The target is a DUF1652 domain-containing protein from an unclassified Pseudomonas.

Target sequence: MFLSALELRNIIESSFLPKRCQCSLSPDLKMTVKVFAEDGTDTLDLLRTDIDAQHLNSCREIHELIAGLRSDLYHHHGENEHHEVLGKAL

Starting nanobody, numbered sequentially along the chain: QVQLQESGGGLVQAGGSLRLSCAASGITFSNNVLAWYRQTPGKQRERIAIIFQGGRTRYVDSVKGRFTISRDDAKNTMYLQMNSLIPEDTAVYYCNLYTVKSDYDEAFWGRGTQVTVSS

Predicted starting complex, target first:
């Protein structure tokens, strides 16, 4: 594995701020990512399980995972990622 | 003891419909994430539909527009409405519950129900 479990979890969890994110890694290198709603409850906006962390062997692969998770989050949530990411011009 | 029980599987002609149900004992569906998985022989189980605590849903492309997941937390029951069935939908279908506790996560599985779509 390219990074330590702690480093990988920190990178993934921080990529979703300000949303709360919990990333866990099992001994068999299966990863679960939970992204919570911003309503103060334990309601999830994203749950991805059985991610094969064993094959995250480069910065590119980690970036692609995060991009896929973010795509799922914002498509799934119904928000246009374009509005949130590019809204700085307004 | 937590138990999930699927029902509603069976043999159906292509183009037909089935409605699967999953009932639980020993755990409530409210505040938890529910999903349907399916498995064909020799392949890994795949998640085909998921429904979150707030009722939002997501589907894999192969079933989108044909299958509908729903939940009735008052009846502690989850459903999968399966329309426009094709032979490729033949599989064992599993009910899945994923707990969302801050201290402890676990998944619970039903025993599965066979769906067979004939041409």
């Amino acid at each position: 594995m390219f990074l330590s479990a702690l480093e990988l979890r920190n990178i993934i969890e921080s990529s979703f701020l300000p949303k709360r994110c919990q990333c866990s890694l099992s001994p068999d290198l299966k990863m679960t990512v939970k992204v919570f709603a911003e309503d103060g409850t334990d309601t999830l906006d994203l749950l991805r399980t059985d991610i094969d962390a064993q094959h995250l062997n480069s910065c590119r692969e980690i970036h692609e995972l995060i991009a896929g998770l973010r795509s799922d989050l914002y498509h799934h949530h119904g928000e246009n990622e374009h509005h949130e990411v590019l809204g700085k011009a307004l | 003891q937590v138990q999930l029980q699927e029902s509603g599987g069976g043999l159906v002609q292509a183009g037909g419909s089935l409605r699967l149900s999953c009932a639980a004992s020993g755990i409530t569906f409210s505040n938890n994430v529910l999903a349907w998985y399916r498995q064909t022989p020799g392949k890994q189980r795949e998640r085909i539909a998921i429904i979150f605590q707030g009722g939002r849903t997501r589907y894999v492309d192969s079933v989108k527009g044909r299958f509908t997941i729903s939940r009735d937390d008052a009846k502690n029951t989850m459903y999968l409405q399966m329309n426009s069935l094709i032979p490729e939908d033949t599989a064992v279908y599993y009910c899945n519950l994923y707990t969302v506790k801050s201290d402890y996560d676990e998944a619970f599985w039903g025993r599965g129900t066979q769906v067979t779509v004939s041409s």

All structures and outcomes here are computed rather than measured, so every verdict on binding is a prediction.

The binder's Arg56, in CDR2, forms a salt bridge with target Asp45 and a hydrogen bond to the backbone of target Leu44. Is the Arg56Gly variant predicted to be the better binder?

Prediction: No, it is predicted to be comparable, and the parent sequence stays. Glycine loses both contacts, while binder Lys101 and Ser102 gain backbone hydrogen bonds to target Lys34 and Gln22, which may compensate.

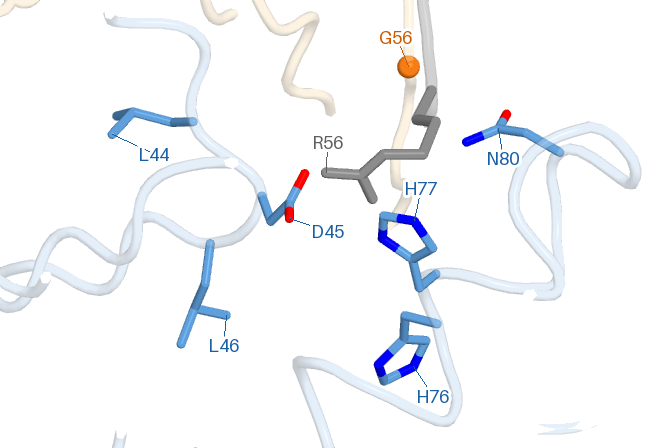
Arg56Gly near target Leu44, Asp45 and His76, with the old side chain gray, the new one orange and target residues blue. Only one of the repeated predictions is pictured each time, with dashes for its possible hydrogen bonds; a bond that most other predictions lack is treated as absent in the text.

Binder Arg58 pairs with target Asp72 and rests on His76, and binder Tyr98 lies against target Leu47 and Thr49. Also in CDR3, Lys101 grazes target Lys34, and Ala107 has no stable contact. Which way does affinity move with Arg58Asn, Tyr98Phe, Lys101Gly and Ala107Glu together?

Prediction: Upward in the model, and this becomes the parent sequence. Phe98 adds target Thr32 to the ring's contacts, and binder Asp105 now packs against target Lys34. Asn58, Gly101 and Glu107 only brush target His76, Lys34 and Thr49, respectively. Closer CDR3 packing may explain the gain, but no single mutation can be credited.

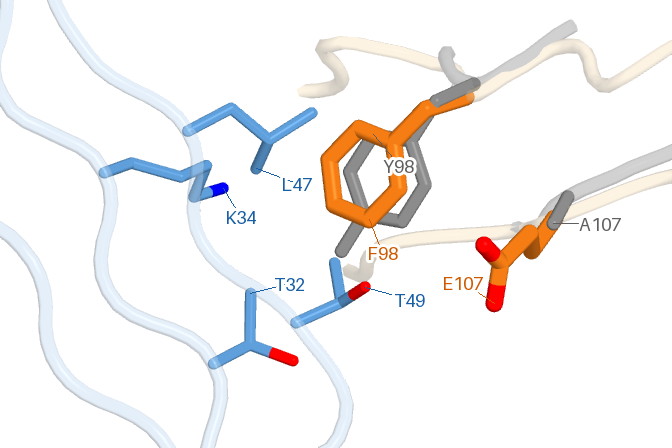
Tyr98Phe and Ala107Glu with target Thr32, Lys34, Leu47 and Thr49.

The binder's Phe98 covers the target strand residues Thr32, Leu47 and Thr49. Is Phe98Ala expected to increase affinity?

Prediction: No; a large decrease is expected, so Phe98 stays. The variant cannot be placed reliably on the target. A methyl group probably leaves empty the space that the ring fills.

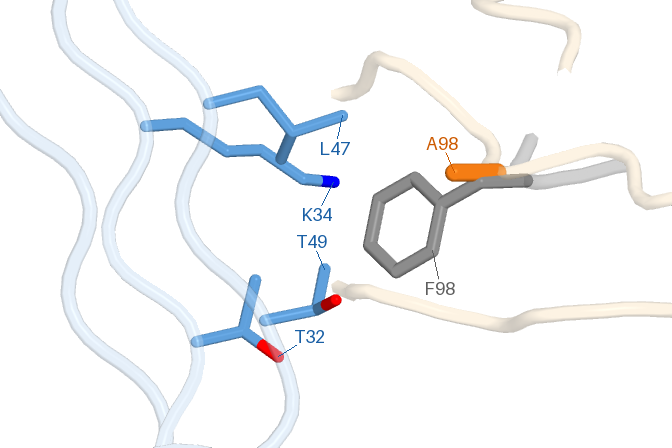
Phe98Ala with target Thr32, Lys34, Leu47 and Thr49.

How does Phe98Met, replacing the same ring over target Thr32, Leu47 and Thr49, affect recognition of the target?

Prediction: Modelled recognition suffers greatly, and the mutation is dropped. No dependable binding arrangement emerges. Methionine is large and hydrophobic but flexible, which suggests that this surface needs a flat, rigid ring.

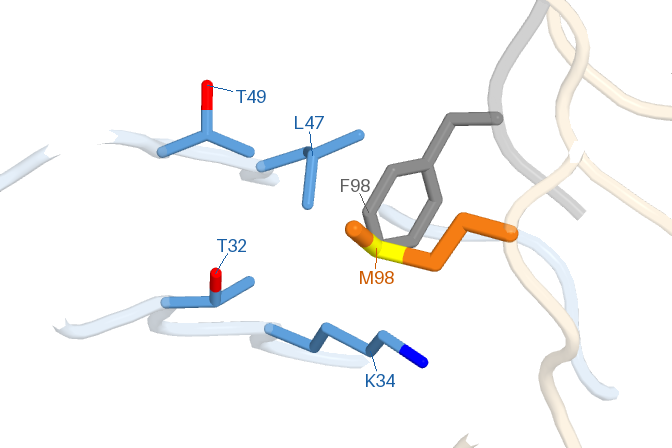
Phe98Met with target Thr32, Lys34, Leu47 and Thr49.

In CDR2, Gln53 meets a target loop, hydrogen bonding to the backbone of Asp42 and Leu44 and leaning on Thr43. Is the Gln53Met variant predicted to bind better?

Prediction: No, it is predicted to be far worse, and Gln53 stays. The binder's placement becomes uncertain. Methionine has a similar reach but lacks the amide, so lost hydrogen bonds are the likely cause.

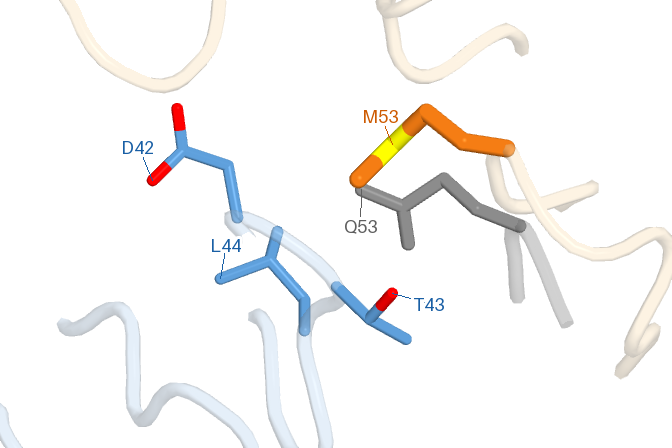
Gln53Met beside target Asp42, Thr43 and Leu44.

Binder Val33 contacts target Leu44 and Leu47, and binder Phe52 lies along target Leu44, Asp45 and Leu46. The binder's Gly54 and Glu107 skim target Thr43 and Thr49, respectively. Where does affinity go with Val33Leu, Phe52Leu, Gly54Asn and Glu107His?

Prediction: Sharply downward in the model, leaving the parent sequence unchanged. There is no trustworthy complex to inspect. Reshaping the hydrophobic contacts at 33 and 52 could be responsible, but the mutations' effects cannot be separated.

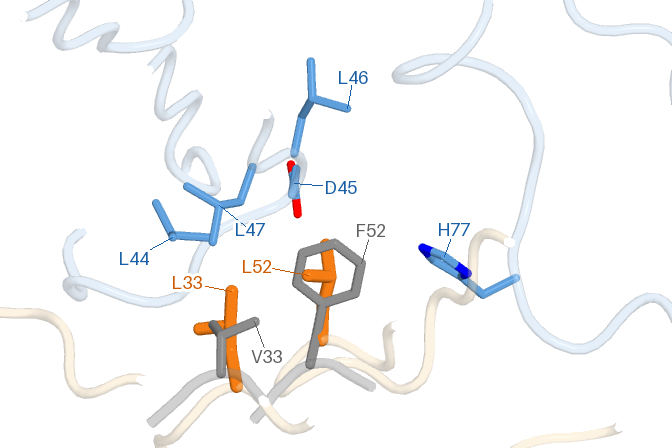
Phe52Leu and Val33Leu with target Leu44, Asp45, Leu46 and Leu47.

The binder's Gly54 makes only glancing contact with target Thr43. Is Gly54Glu expected to increase affinity?

Prediction: No; a decrease is expected, and the mutation is not kept. Glu54 packs against target Thr43, binder Phe52 reaches target His76, and binder Asp105 trades packing on target Lys34 for a hydrogen bond to target Ser24. A negative charge may be unwelcome near the target's Asp42 and Asp45.

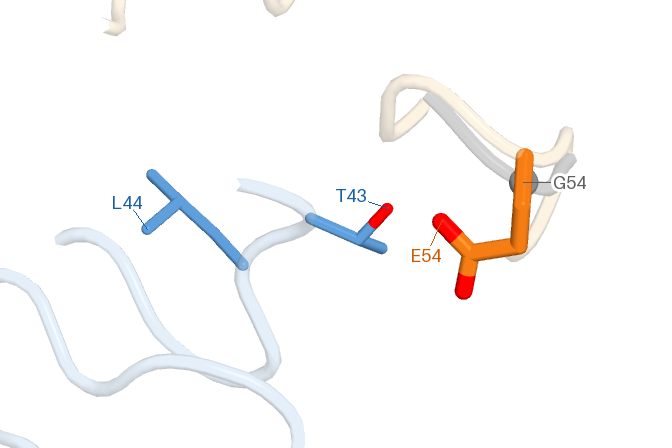
Gly54Glu beside target Thr43 and Leu44.

What does Gly54Asn alone, at that same light contact with target Thr43, do to recognition?

Prediction: Recognition is predicted to improve, and this becomes the parent sequence. Asn54 settles against target Thr43, although binder Arg56 loses its salt bridge to target Asp45. A short, neutral amide plausibly supplies packing without glutamate's charge. The earlier combined loss therefore probably involves the mutations that accompany it there.

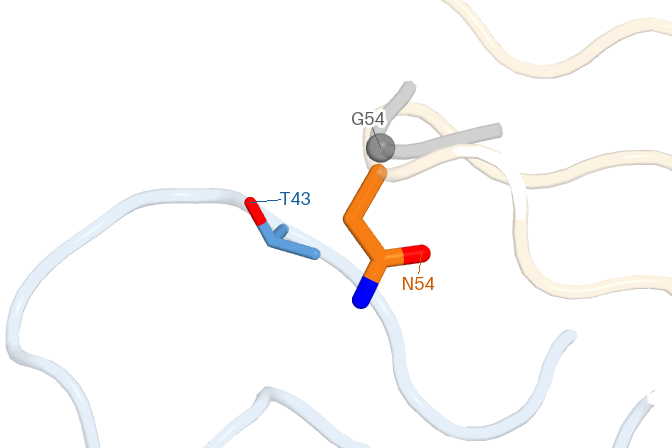
Gly54Asn beside target Thr43.

The binder's Tyr59, in CDR2, just reaches target Glu79. Is the Tyr59Leu variant predicted to be the better binder?

Prediction: No, it is predicted to be comparable, so Tyr59 remains. Leu59 has no lasting contact, and binder Arg56 exchanges its packing and backbone hydrogen bond with target Asp45 for a salt bridge. Position 59 appears peripheral.

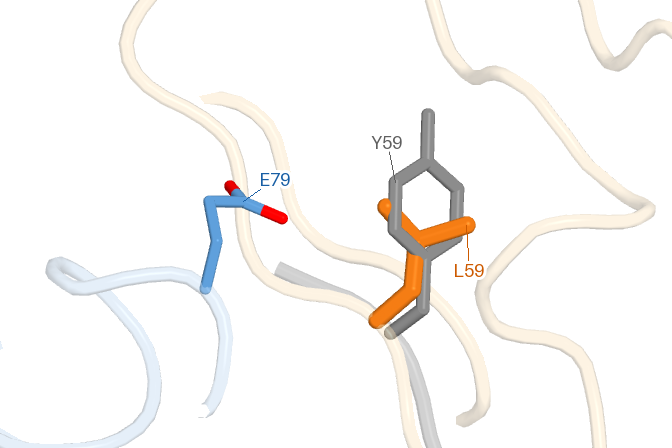
Tyr59Leu near target Glu79.

Binder Phe29 has no steady partner, while Asn54 rests on target Thr43. Binder Phe98 now covers target Thr32, Lys34, Leu47 and Thr49, and the backbone of binder Gly101 hydrogen bonds to that lysine. Which way does affinity move with Phe29Ile, Asn54Gly, Phe98Tyr and Gly101Lys?

Prediction: Computed affinity moves downward, and the parent sequence stays. Ile29 and Lys101 make no stable contact, Gly54 only grazes target Thr43, and Tyr98 keeps just target Leu47 and Thr49. Binder Val33 also loses target Leu44. Undoing the favorable Asn54 probably contributes, though this variant does not isolate it.

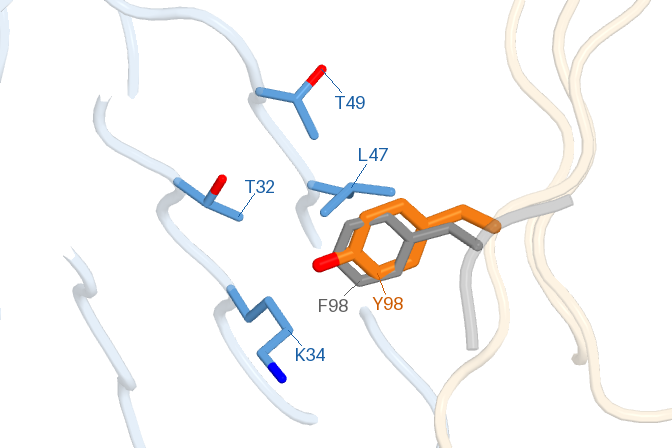
Phe98Tyr with target Thr32, Lys34, Leu47 and Thr49.

Binder Gln53 still bonds to the target backbone at Asp42 and Leu44 and lies against Thr43. Is Gln53Leu expected to increase affinity?

Prediction: No; a large decrease is expected, and Gln53 is retained. The model finds no convincing placement. Like methionine, leucine has no side-chain hydrogen-bonding group, strengthening the inference that this loop needs a polar partner.

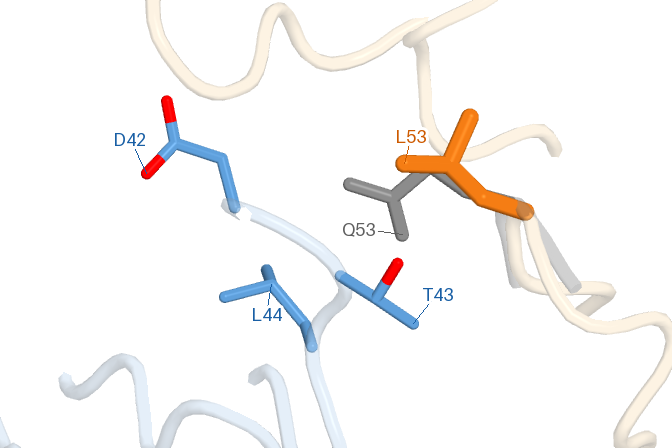
Gln53Leu laid onto the parent's pose, beside target Asp42, Thr43 and Leu44.

In CDR3, Val100 touches target Phe36 and Leu44. How does Val100Pro affect recognition?

Prediction: Modelled recognition looks essentially the same, and Val100 stays. Proline keeps target Leu44 but not Phe36. Another compact, nonpolar residue seems to serve about as well here.

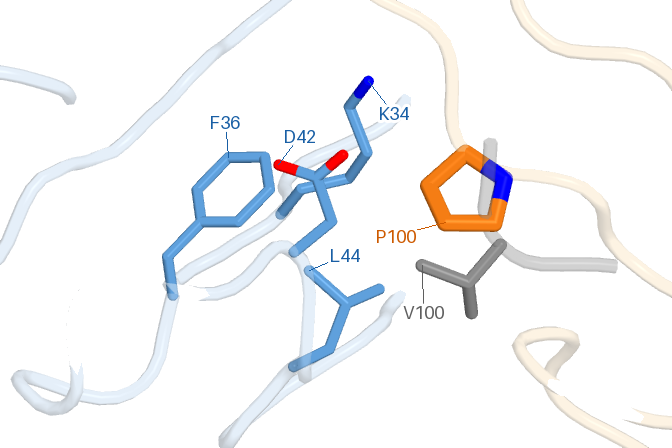
Val100Pro with target Lys34, Phe36, Asp42 and Leu44.

Binder Ser30 and Asn31 lack steady contacts, Asn58 rests on target His76 and hydrogen bonds to its backbone, and binder Ser102 brushes target Gln22. Is a variant with Ser30Arg, Asn31Gly, Asn58Glu and Ser102Asp predicted to bind better?

Prediction: No, predicted binding is comparable, and none is carried forward. Arg30 and Gly31 remain unengaged, Glu58 keeps only the packing on target His76, and Asp102 still brushes target Gln22. Binder Arg56 gains a hydrogen bond to target His77, while binder Phe52 loses target Asp45. These changes may be too peripheral to matter, or may cancel.

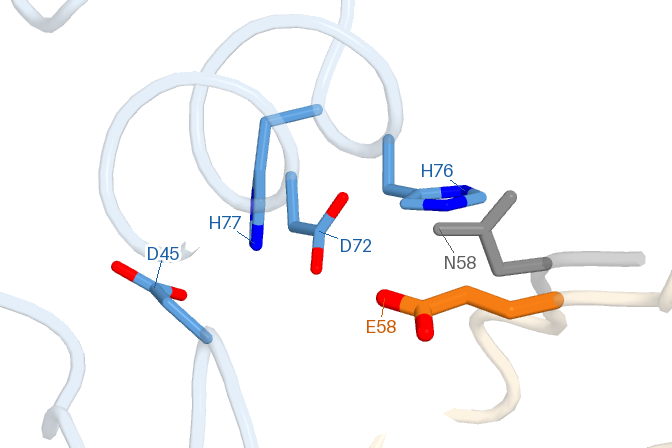
Asn58Glu with target Asp45, Asp72, His76 and His77.

Binder Phe98 spans target Thr32, Lys34, Leu47 and Thr49. In which direction does Phe98Tyr alone move affinity?

Prediction: Predicted affinity stays about level, and Phe98 remains. Tyrosine contacts only target Leu47 and Thr49. Binder Val33 loses target Leu44, and binder Arg56 swaps its bond to the backbone of target Asp45 for a salt bridge. Either ring apparently suffices, so this exchange alone is unlikely to explain the earlier combined results.

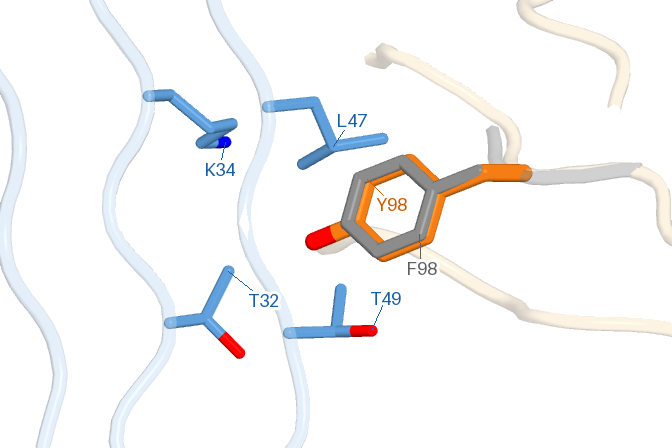
Phe98Tyr against target Thr32, Lys34, Leu47 and Thr49.

The binder's Thr99, in CDR3, makes no persistent contact with the target. What effect does Thr99Arg have on recognition?

Prediction: Recognition improves in the model, and this becomes the parent sequence. Arg99 has no persistent contact either, so the contacts do not explain the gain. An effect on loop shape or a distant attraction to acidic target residues is possible.

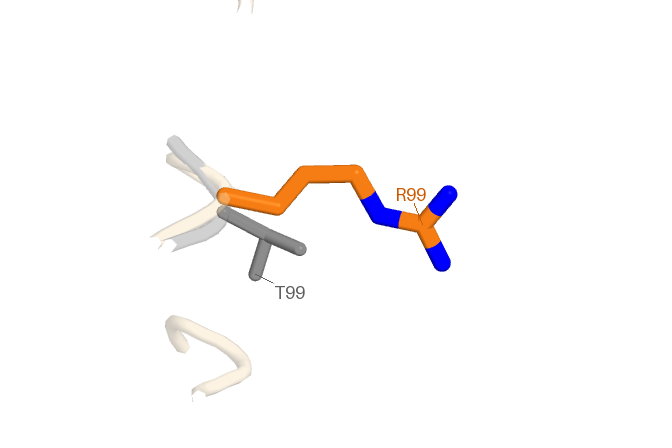
Thr99Arg, with no target residue close enough to be drawn.

Binder Asn58 sits against target His76, a helix residue. Is Asn58Asp expected to increase affinity?

Prediction: No; little change is expected, and Asn58 stays. Aspartate keeps the packing and adds a hydrogen bond to the histidine. That bond may only repay the cost of drawing a charged group away from water.

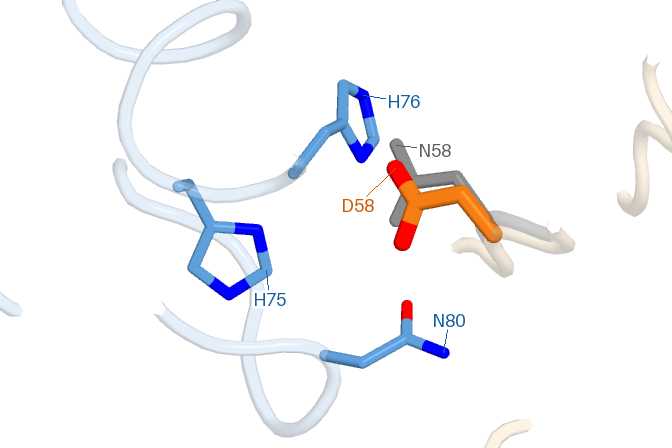
Asn58Asp with target His75, His76 and Asn80.

Binder Ile50 and Asn54 touch target Leu47 and Thr43, respectively. Binder Arg56 lies on target Asp45 and bonds to the target backbone there and at His76, while binder Phe98 covers target Thr32, Lys34, Leu47 and Thr49. Is a variant with Ile50Phe, Asn54Pro, Arg56Tyr and Phe98Leu predicted to bind better?

Prediction: No, it is predicted to be far worse, and the parent sequence stands. No reliable complex forms in the model. Losing the ring at 98 is a plausible cause, although added bulk and a proline could also disturb CDR2.

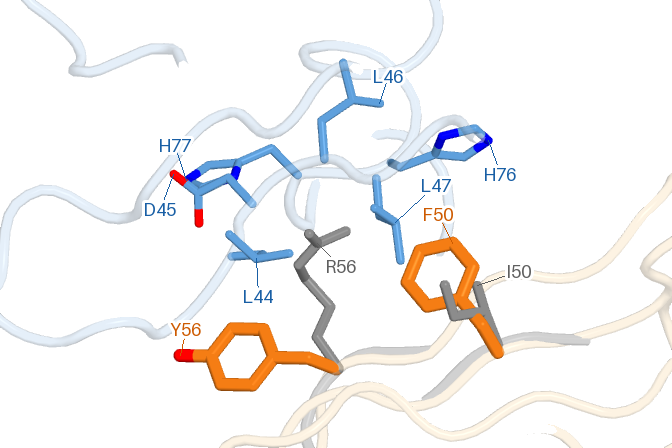
Arg56Tyr and Ile50Phe laid onto the parent's pose, near target Leu44, Asp45, Leu47 and His76.

Which way does affinity move with Phe98Leu alone, replacing the binder's ring over target Thr32, Lys34, Leu47 and Thr49?

Prediction: Computed affinity falls steeply, so Phe98 is kept. Again the binder has no well-defined position. This mutation could by itself account for the preceding loss, and together with alanine and methionine it points to a need for an aromatic ring.

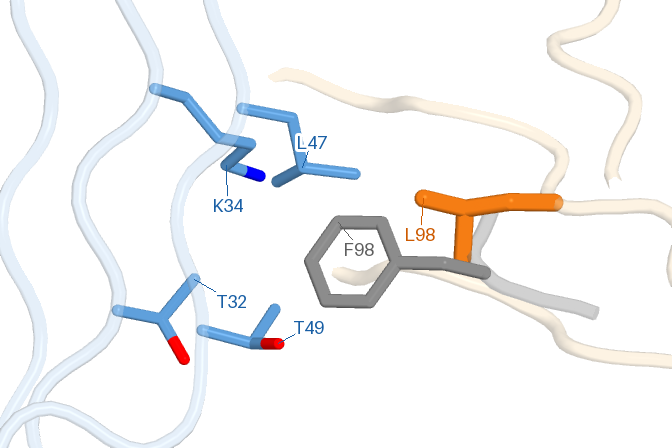
Phe98Leu with target Thr32, Lys34, Leu47 and Thr49.

In CDR1, Val33 nestles against target Leu44 and Leu47. How does Val33Ser affect recognition?

Prediction: Recognition is predicted to suffer, and Val33 stays. Serine scarcely reaches either leucine, and binder Gln53 loses its hydrogen bonds to the target loop. Binder Phe52 gains packing on target Leu47, and binder Arg56 and Asn58 bond to the backbone of target Leu73 and Asp72, apparently without compensating. Valine's nonpolar contact may help hold Gln53 in register.

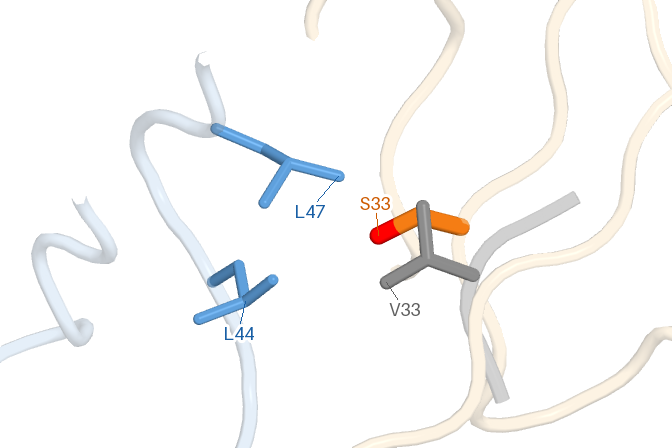
Val33Ser beside target Leu44 and Leu47.

The best design overall carries Gly54Asn, Arg58Asn, Tyr98Phe, Thr99Arg, Lys101Gly and Ala107Glu. It is predicted to bind far better than the starting nanobody, and its interface is modelled with confidence.

Final sequence: QVQLQESGGGLVQAGGSLRLSCAASGITFSNNVLAWYRQTPGKQRERIAIIFQNGRTNYVDSVKGRFTISRDDAKNTMYLQMNSLIPEDTAVYYCNLFRVGSDYDEEFWGRGTQVTVSS

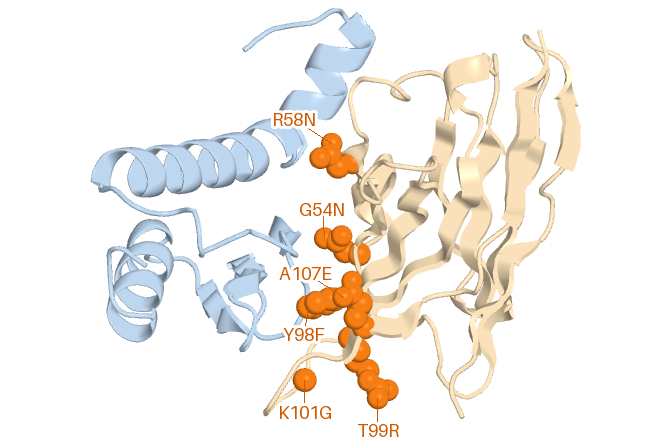
The whole final complex, with the target pale blue, the binder pale orange and side chains that differ from the start as orange spheres.

The predictions favor a binder that grips the target from Asp42 to Thr49, along with the nearby strand residues Thr32, Lys34 and Phe36. The clearest preferences are an aromatic ring at binder position 98, either phenylalanine or tyrosine, and glutamine at 53 to hydrogen bond with the target loop's backbone. Nonpolar Val33 suits target Leu44 and Leu47, and neutral Asn54 suits target Thr43. Binder Arg99 is also favored, for reasons the contacts do not reveal.

In the modelled complex, binder Ile50 and Phe52 add hydrophobic packing, framework Arg47 bonds to the backbone of target Leu47, and binder Asp105 pairs with target Lys34, though none is tested alone. Binder positions 56, 58, 59 and 100 tolerate the single mutations tried. The predictions argue against non-aromatic residues at 98, hydrophobic replacements at 53, serine at 33 and glutamate at 54.